# Interface mutations in a minibinder against a TPM domain-containing protein

The starting design was an 89-residue minibinder that sat edge to edge with a strand of its target, a TPM domain-containing protein from Bacteroidota. All structures and effects reported here came from computational prediction of the interface, and none was measured.

Target sequence: MSDYIRSLLSEEQEQNLVDAITQAELQTSGEIRIHLEKSTGKYSAENRAKHWFGKLQMHKTAEKNGVLFYLAIQDRRLALWSGEGINEKVPDNFWQEIIDVMIAEFKEGHFSEGLIAGVEKTGKALGEFFPRKNDDVDELSNEISKG

Starting binder sequence: MRRRLTIVISVFVDEDGDVGVELRVRSSRELIRAVFWPPDYDPRNSRRVFESRFDVEVEDDDEFDDVLDEFERFAEAVAREVARRARRR

The predicted pose of the binder on its target:
Amino acid sequence: MSDYIRSLLSEEQEQNLVDAITQAELQTSGEIRIHLEKSTGKYSAENRAKHWFGKLQMHKTAEKNGVLFYLAIQDRRLALWSGEGINEKVPDNFWQEIIDVMIAEFKEGHFSEGLIAGVEKTGKALGEFFPRKNDDVDELSNEISKG
Amino acid sequence: MRRRLTIVISVFVDEDGDVGVELRVRSSRELIRAVFWPPDYDPRNSRRVFESRFDVEVEDDDEFDDVLDEFERFAEAVAREVARRARRR
């Protein structure tokens, strides 16, 4: 299972993605995390995203403004789970453009590029609603979660 | 604890007839947005051809999980029908 994901993201690409998360979080108090799996198995992508949002304790951030990008790569399924704080402030179409850019990159086989684009756009867009304060503390690890 | 969910299924067709699917699940606390895409689907050249809203109550997290799984399967079935009809053109 982990070998499949490693075949899609080199060590350099993974580090670039971690760096992109770090940079995006400089623009917002929101926490951004990624979980990658080969497949959802017998569950829906929504169910898997819900599960990993809880496992990564993203519901416990101070402003409840965590965002999880869940990707089941072989199944071509992306699920985005956003916390209560975000849901109260953003319009219904807030995520549509971000997701469309990611899928367009995935169509071309550019998985790391699509993930980086999603993270970068999320940080910029969330910065308008949840700007980073000078004394904010990173509450979660930026490492990529892999199933 | 009983929770109310709003589930919206949207189906999109691109200029080549490839179909993308979006599921939006909103509760009082969370928003889930899931997207399925076939290899050649281009969201930048797509249009929405189907959208339906469902309001569902769930008794607990286990039922919530079941509803997520059930509605994903339903959305896939809708997308397959849309794709089948698009190929007839």

The binder's third strand, from Leu31 to Trp37, formed backbone hydrogen bonds with target Ser82, Leu80, Leu78 and Arg76. On one side, binder Val35, Trp37 and the following loop lay against the target helix bearing Ile99, Ile103 and Lys107. On the other, the binder's first helix presented acidic side chains to target Ser44, Asn47, Lys50 and Arg77. Each mutant was made from the best design so far and compared with it, and all mutations were in the binder.

## The pairing strand and its flanks

Once Arg44→Gln/Asp69→Glu was introduced, the design became a much weaker predicted binder. In the binder's loop, Arg44 had rested on target Ala104, whereas glutamine found no lasting partner. In its helix, Glu69 retained the aspartate's hydrogen bonds to target Ser44 and Asn47, but its packing moved from Asn47 to Tyr43 and Ser44. Binder Ala34 also lost contact with target Ala79. Either the lost loop contact or the longer acid could have been responsible, and neither mutation was kept.

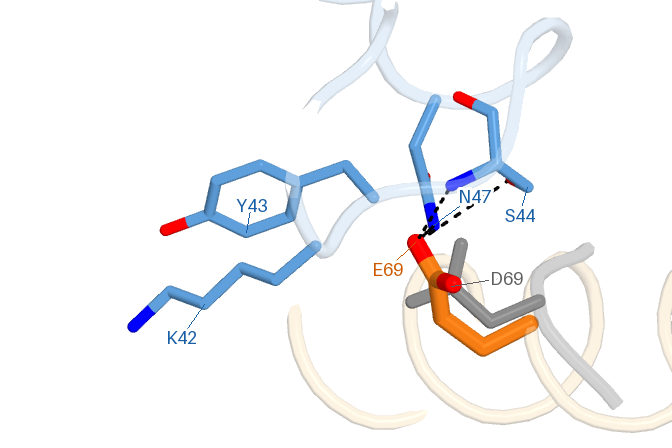
Asp69→Glu is shown near target Tyr43, Ser44 and Asn47, with the old side chain in gray, the new one in orange and target residues in blue. These views use one predicted model apiece and draw its polar contacts as dashes; the text counts only contacts that most of the models share.

Under Leu31→Gly/Pro43→Leu, predicted binding to the target was far worse. Binder Leu31 had paired its backbone with target Ser82, and Pro43 had lain against target Asp100, Ile103 and Ala104. The mutant could not be placed reliably, so its contacts were unknown. Glycine tends to destabilize strands and replacing proline loosens loops, but the two effects could not be separated.

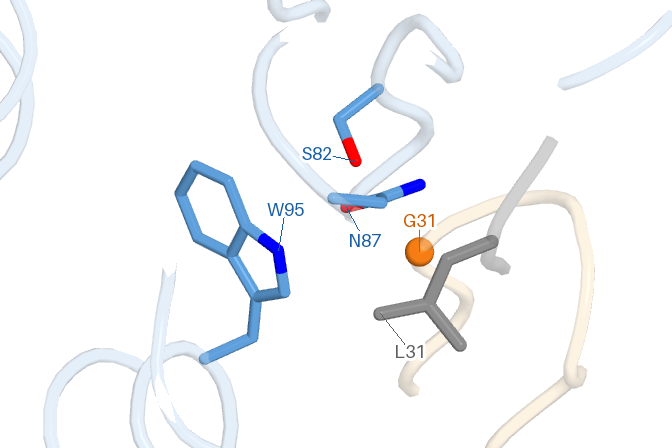
Leu31→Gly is shown with target Ser82, Asn87 and Trp95.

The binder with Trp37→Asp/Asp40→Ile was a much weaker predicted hit than the starting design. Besides pairing with the backbone of target Arg76, the tryptophan had covered Arg76, Arg77, Leu78, Ile103 and Phe106. Aspartate offered only a salt bridge to target Arg77. Target Lys107 gained a hydrogen bond from the backbone of binder Ile40 and salt bridges from binder Asp14 and Asp18. These polar gains apparently did not replace the lost packing, although the mutation at position 40 may also have carried a cost.

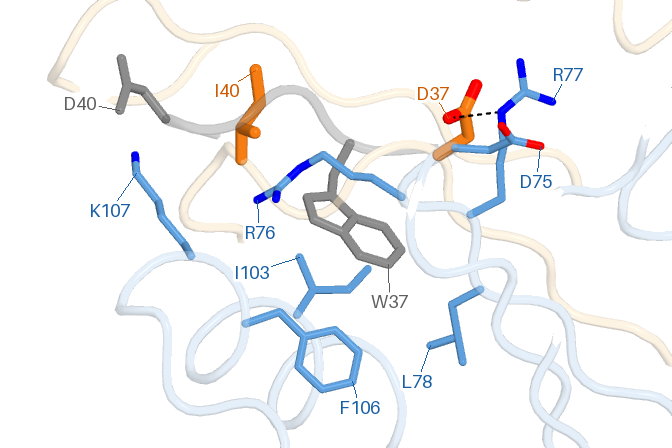
Trp37→Asp/Asp40→Ile is shown with target Arg76, Arg77, Leu78, Ile103, Phe106 and Lys107.

## The edge facing target Asn87 and Asp92

The mutant carrying Arg26→Ser roughly matched the starting design in modelled binding. From the binder's second strand, Arg26 had hydrogen-bonded to the backbone of target Asn87 and formed a salt bridge with Asp92. Serine made no persistent contact, suggesting that these interactions contributed little in this design. The mutation was not carried forward.

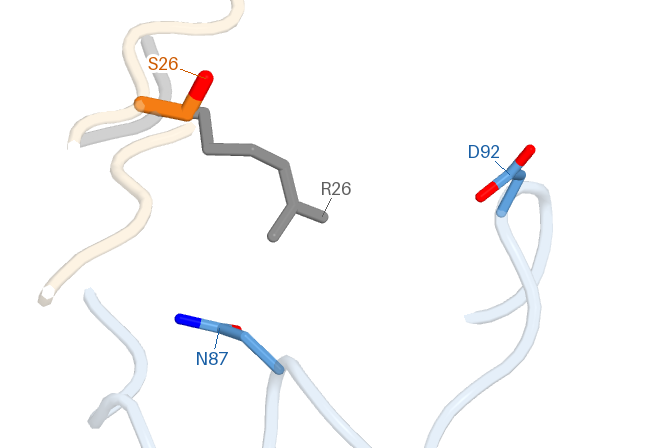
Arg26→Ser is shown opposite target Asn87 and Asp92.

Once Arg26→Lys was introduced, the binder was predicted to be neither appreciably tighter nor weaker. Lysine preserved the positive charge and the salt bridge to target Asp92, but gave up the hydrogen bond to the Asn87 backbone. As with serine, that bond appeared dispensable, and the starting design remained the best so far.

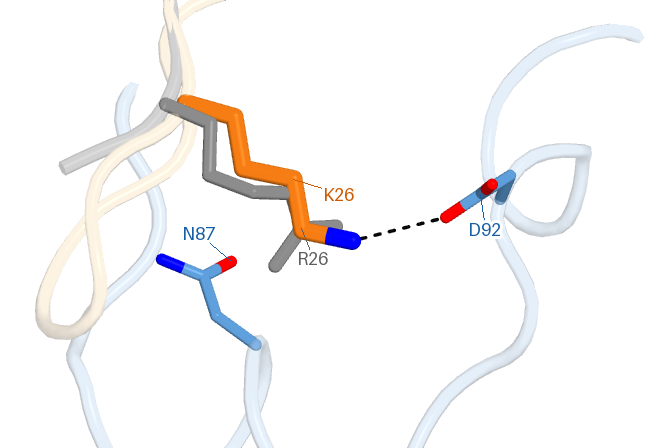
Arg26→Lys is shown opposite target Asn87 and Asp92.

Under Arg33→Gln, computed binding was better. In the pairing strand, arginine had reached the backbone of target Asp92 and leaned on Trp95 and Ile99. Glutamine kept the backbone pairing with target Leu80 and the Ile99 contact, left Asp92 and Trp95, and hydrogen-bonded to Gln96. Nearby, binder Arg26 and the Ser27 backbone gained hydrogen bonds to target Asn87. The shorter, neutral side chain may have let this edge settle more closely. This mutant became the best design so far, and Gln33 was carried forward.

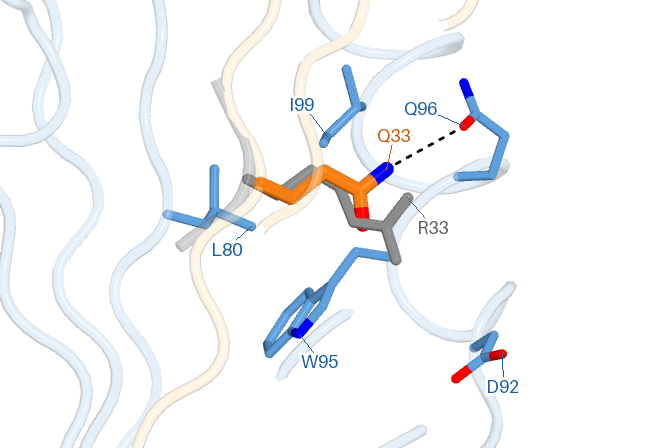
Arg33→Gln is shown among target Leu80, Asp92, Trp95, Gln96 and Ile99.

The binder with Arg26→Ile was predicted to be a far weaker hit than the best design so far. Isoleucine retained none of the arginine's contacts with target Asn87 and Asp92. Hydrogen bonds also disappeared between the backbones of binder Ser27 and Glu30 and target Asn87, and between binder Gln33 and target Gln96. Since serine had been tolerated earlier, either a branched hydrophobic residue disturbed this polar edge, or arginine had become more important alongside Gln33.

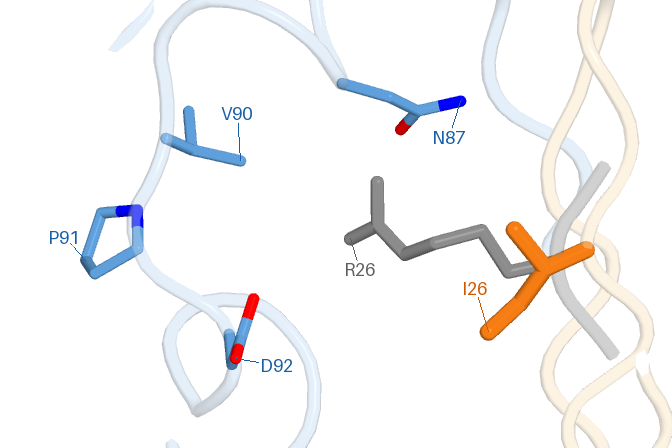
Arg26→Ile is shown near target Asn87, Val90, Pro91 and Asp92.

## Target Arg77 and the helices on either side

The mutant carrying Trp37→Val underperformed the best design so far in predicted binding. Valine touched only target Ile103, giving up the backbone pairing with Arg76 and the packing against Arg76, Arg77, Leu78 and Phe106. Together with the earlier aspartate mutant, this suggested that the end of the binder's strand needed a broad nonpolar surface, which a small hydrophobic side chain could supply only in part.

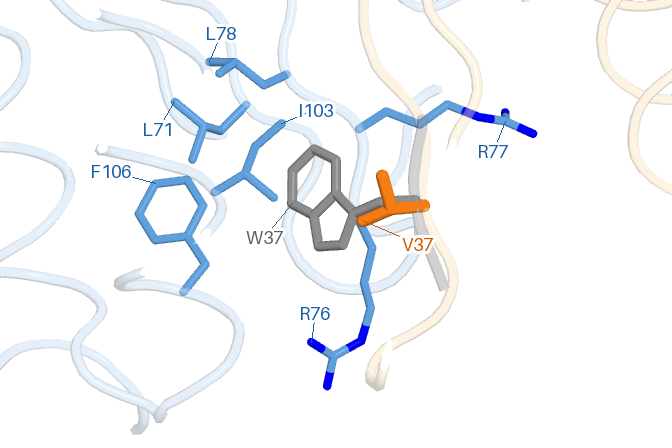
Trp37→Val is shown with target Arg76, Arg77, Leu78, Ile103 and Phe106.

Once Glu72→Tyr was introduced, the design became a weaker binder in the prediction. From the binder's helix, glutamate had formed a salt bridge with target Arg77 and a hydrogen bond to the Ala45 backbone, despite lying near the like charge of Glu46. Tyrosine lay against target Ser44, Glu46 and Arg77 and hydrogen-bonded to Arg77. Elsewhere, binder Arg44 lost a salt bridge to target Glu108. The carboxylate's interactions seemed to be worth more than the added packing and the relief of repulsion.

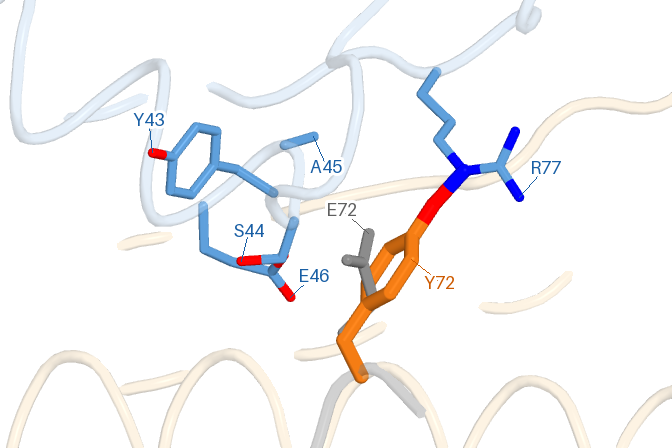
Glu72→Tyr is shown beside target Ser44, Ala45, Glu46 and Arg77.

Under Phe36→Glu/Pro43→Tyr, modelled binding was much worse. Binder Phe36 had rested on target Arg77, and binder Pro43 on the target helix around Ile103. No dependable arrangement of the complex emerged, so there was no evidence that the new glutamate paired with Arg77. Both mutants that had replaced Pro43 up to this point behaved this way, but each carried another mutation that could have been the cause.

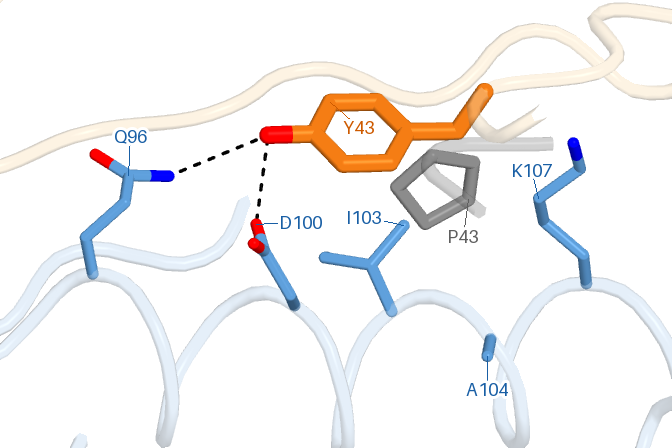
Pro43→Tyr is shown against target Asp100, Ile103, Ala104 and Lys107.

The binder with Asp65→Asn was a predicted hit comparable to the best design so far. This helix position still lay against target Asn47, while its salt bridge to Lys50 became a hydrogen bond. Binder Asp61 took up a salt bridge with the same lysine, which may have compensated for the lost charge. The mutation was not retained.

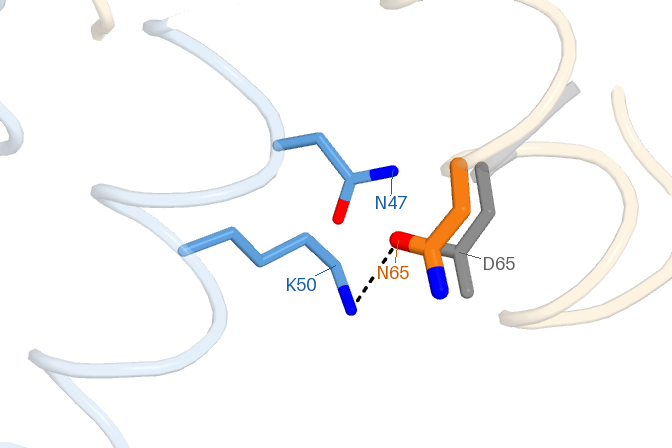
Asp65→Asn is shown with target Asn47 and Lys50.

## Target Trp81 and the rim of the interface

The mutant carrying Ile32→Phe fell far short of the best design so far in computed binding. From the pairing strand, isoleucine had contacted both target Glu46 and Trp81, whereas phenylalanine kept only Trp81. The larger, rigid ring probably fitted this space less well than a compact, branched side chain with a strong preference for strands.

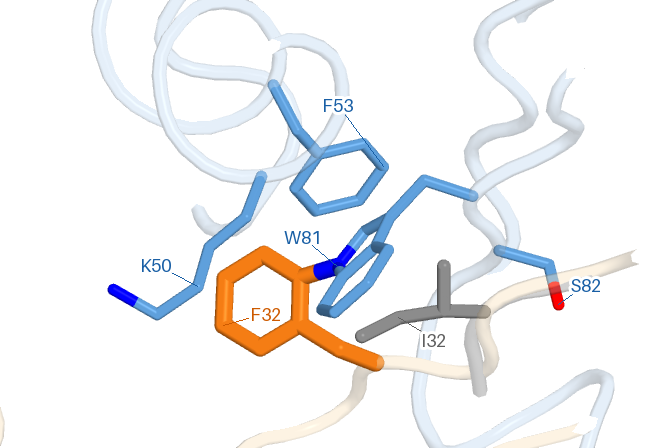
Ile32→Phe is shown near target Lys50, Phe53, Trp81 and Ser82, with the old binder laid onto the new pose.

Once Asp42→Val was introduced, the design was expected to bind much more weakly. The loop aspartate had lain against target Lys107, but valine only grazed Lys107 and Glu108. Binder Arg44 left target Ala104, and the hydrogen bonds from binder Glu30 to target Asn87 and from binder Gln33 to target Gln96 were lost. Aspartate may have suited both the loop's shape and the nearby positive charge, although no salt bridge was seen at this position.

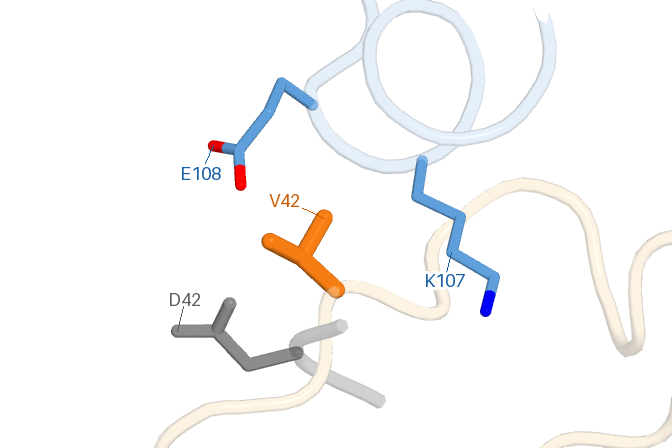
Asp42→Val is shown near target Lys107 and Glu108, with the old binder superimposed on the new pose.

Under Arg26→Tyr, predicted binding was far worse. Tyrosine left target Asn87 and Asp92 to rest on Gln96 and hydrogen-bond to Asp100, and the binder shifted on the target. Binder Ala34 now paired with target Leu78, while binder Arg29 lost its pairing with target Glu84. New salt bridges from binder Glu22 and Arg24 evidently did not compensate. As with isoleucine, a bulky uncharged residue seemed unable to support the polar network around target Asn87.

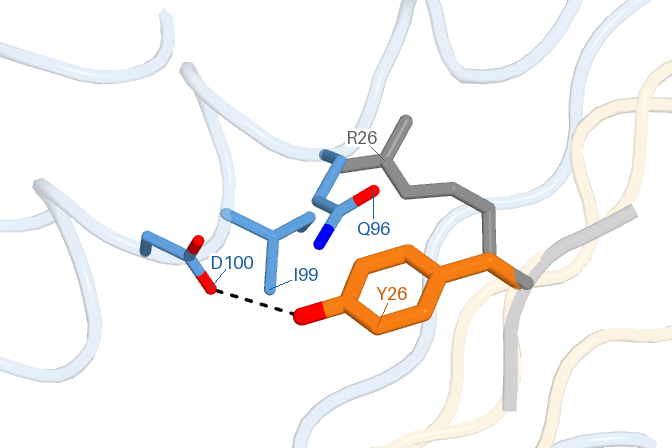
Arg26→Tyr is shown with target Gln96, Ile99 and Asp100, the old binder being overlaid on the new pose.

The binder with Asp42→Phe/Glu72→Phe was modelled as a much weaker hit than the best design so far. Phe42 still contacted target Lys107 and Phe72 lay on target Arg77, but the glutamate's salt bridge and hydrogen bond were gone. The binder again moved, and its Arg26 lost its hydrogen bonds to target Asn87. The result agreed with the single mutants in which either acid was removed, though it did not show how the cost was shared.

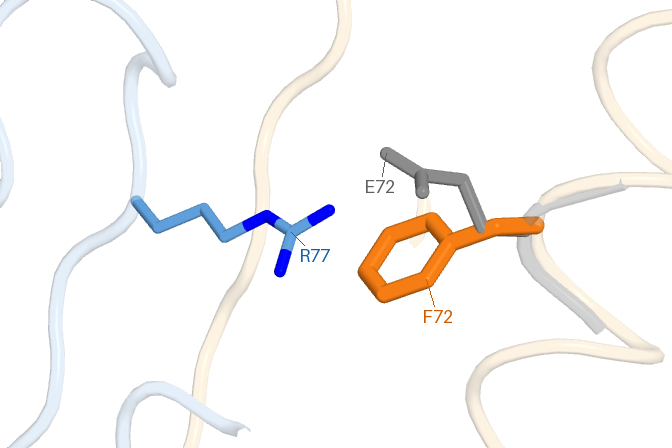
Glu72→Phe is shown beside target Arg77, with the old binder laid onto the new pose.

## The surfaces around target Ile103 and Glu46

The mutant carrying Pro43→His greatly underperformed the best design so far in predicted binding. Histidine stayed against target Asp100 and Ile103 but lost Ala104, and the backbone of binder Glu30 lost its hydrogen bond to target Asn87. Binder Leu31 and Phe36 gained contacts with target Ser82 and Arg76, respectively. These modest changes did not explain so large an effect. A need for proline's compact, rigid ring would fit this result and those of the mutants containing leucine or tyrosine here.

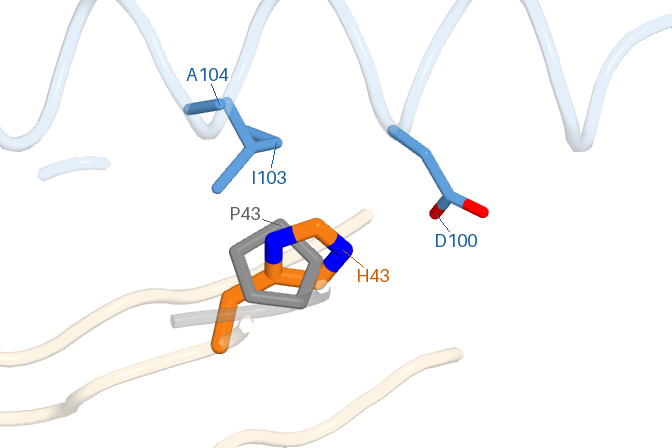
Pro43→His is shown against target Asp100, Ile103 and Ala104.

Once Ala34→Ser/Asp40→Asn was introduced, the design became a tighter predicted binder. In the middle of the pairing strand, serine preserved alanine's packing against target Glu46 and Ala79 and added a hydrogen bond to Glu46. Binder Glu72 also gained contact with that glutamate. In the loop, Asn40 only brushed target Lys107, as aspartate had. A small hydroxyl donor beside a carboxylate offered a plausible explanation, but neither mutation was tested alone. Both were kept.

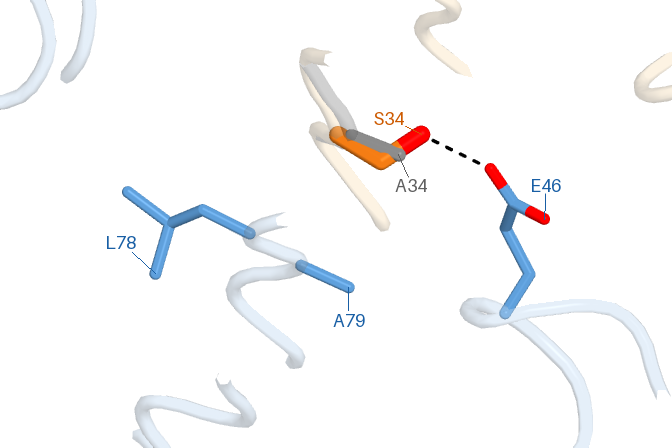
Ala34→Ser is shown with target Glu46, Leu78 and Ala79.

## The interface as a whole

The best design overall carried Arg33→Gln/Ala34→Ser/Asp40→Asn. Its interface was modelled with confidence, and its predicted binding was far better than that of the starting design.

Final binder sequence: MRRRLTIVISVFVDEDGDVGVELRVRSSRELIQSVFWPPNYDPRNSRRVFESRFDVEVEDDDEFDDVLDEFERFAEAVAREVARRARRR

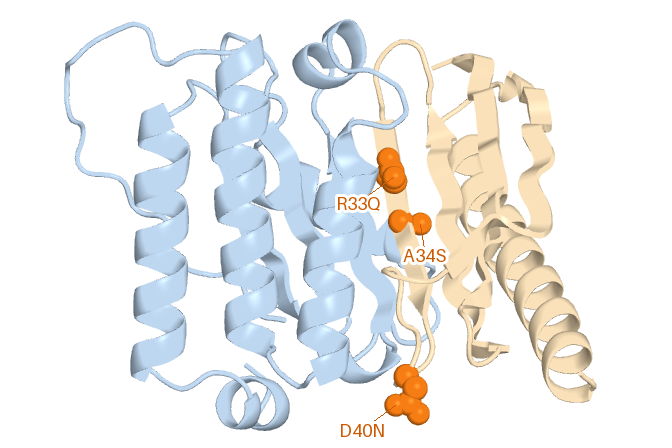
The final complex is shown with the target in pale blue, the binder in pale orange and the side chains that differ from the start as orange spheres.

The predictions favored a binder strand paired along target residues 76 to 82, with side chains sized to the surfaces beside it. That meant a branched isoleucine at binder position 32 against target Trp81, a neutral glutamine at 33 facing target Gln96, and a large tryptophan at 37 spanning target Leu78, Ile103 and Phe106. A small hydrogen-bond donor at 34, facing target Glu46, was favored in combination with binder Asn40.

On the flanks, the predictions favored binder Asp42 and Pro43 against the target helix from Asp100 to Lys107, and an acid at binder position 72 paired with target Arg77. Binder position 65 tolerated a neutral amide. Position 26 accepted serine or lysine in the starting design, but only arginine was supported alongside Gln33, where isoleucine and tyrosine fared poorly.

The predictions disfavored shrinking binder Trp37, placing an aromatic ring at position 32, replacing Pro43, and exchanging the acids at 42 and 72 for hydrophobic or aromatic residues. New salt bridges at the rim did not rescue predicted binding when the original strand pairing was disturbed.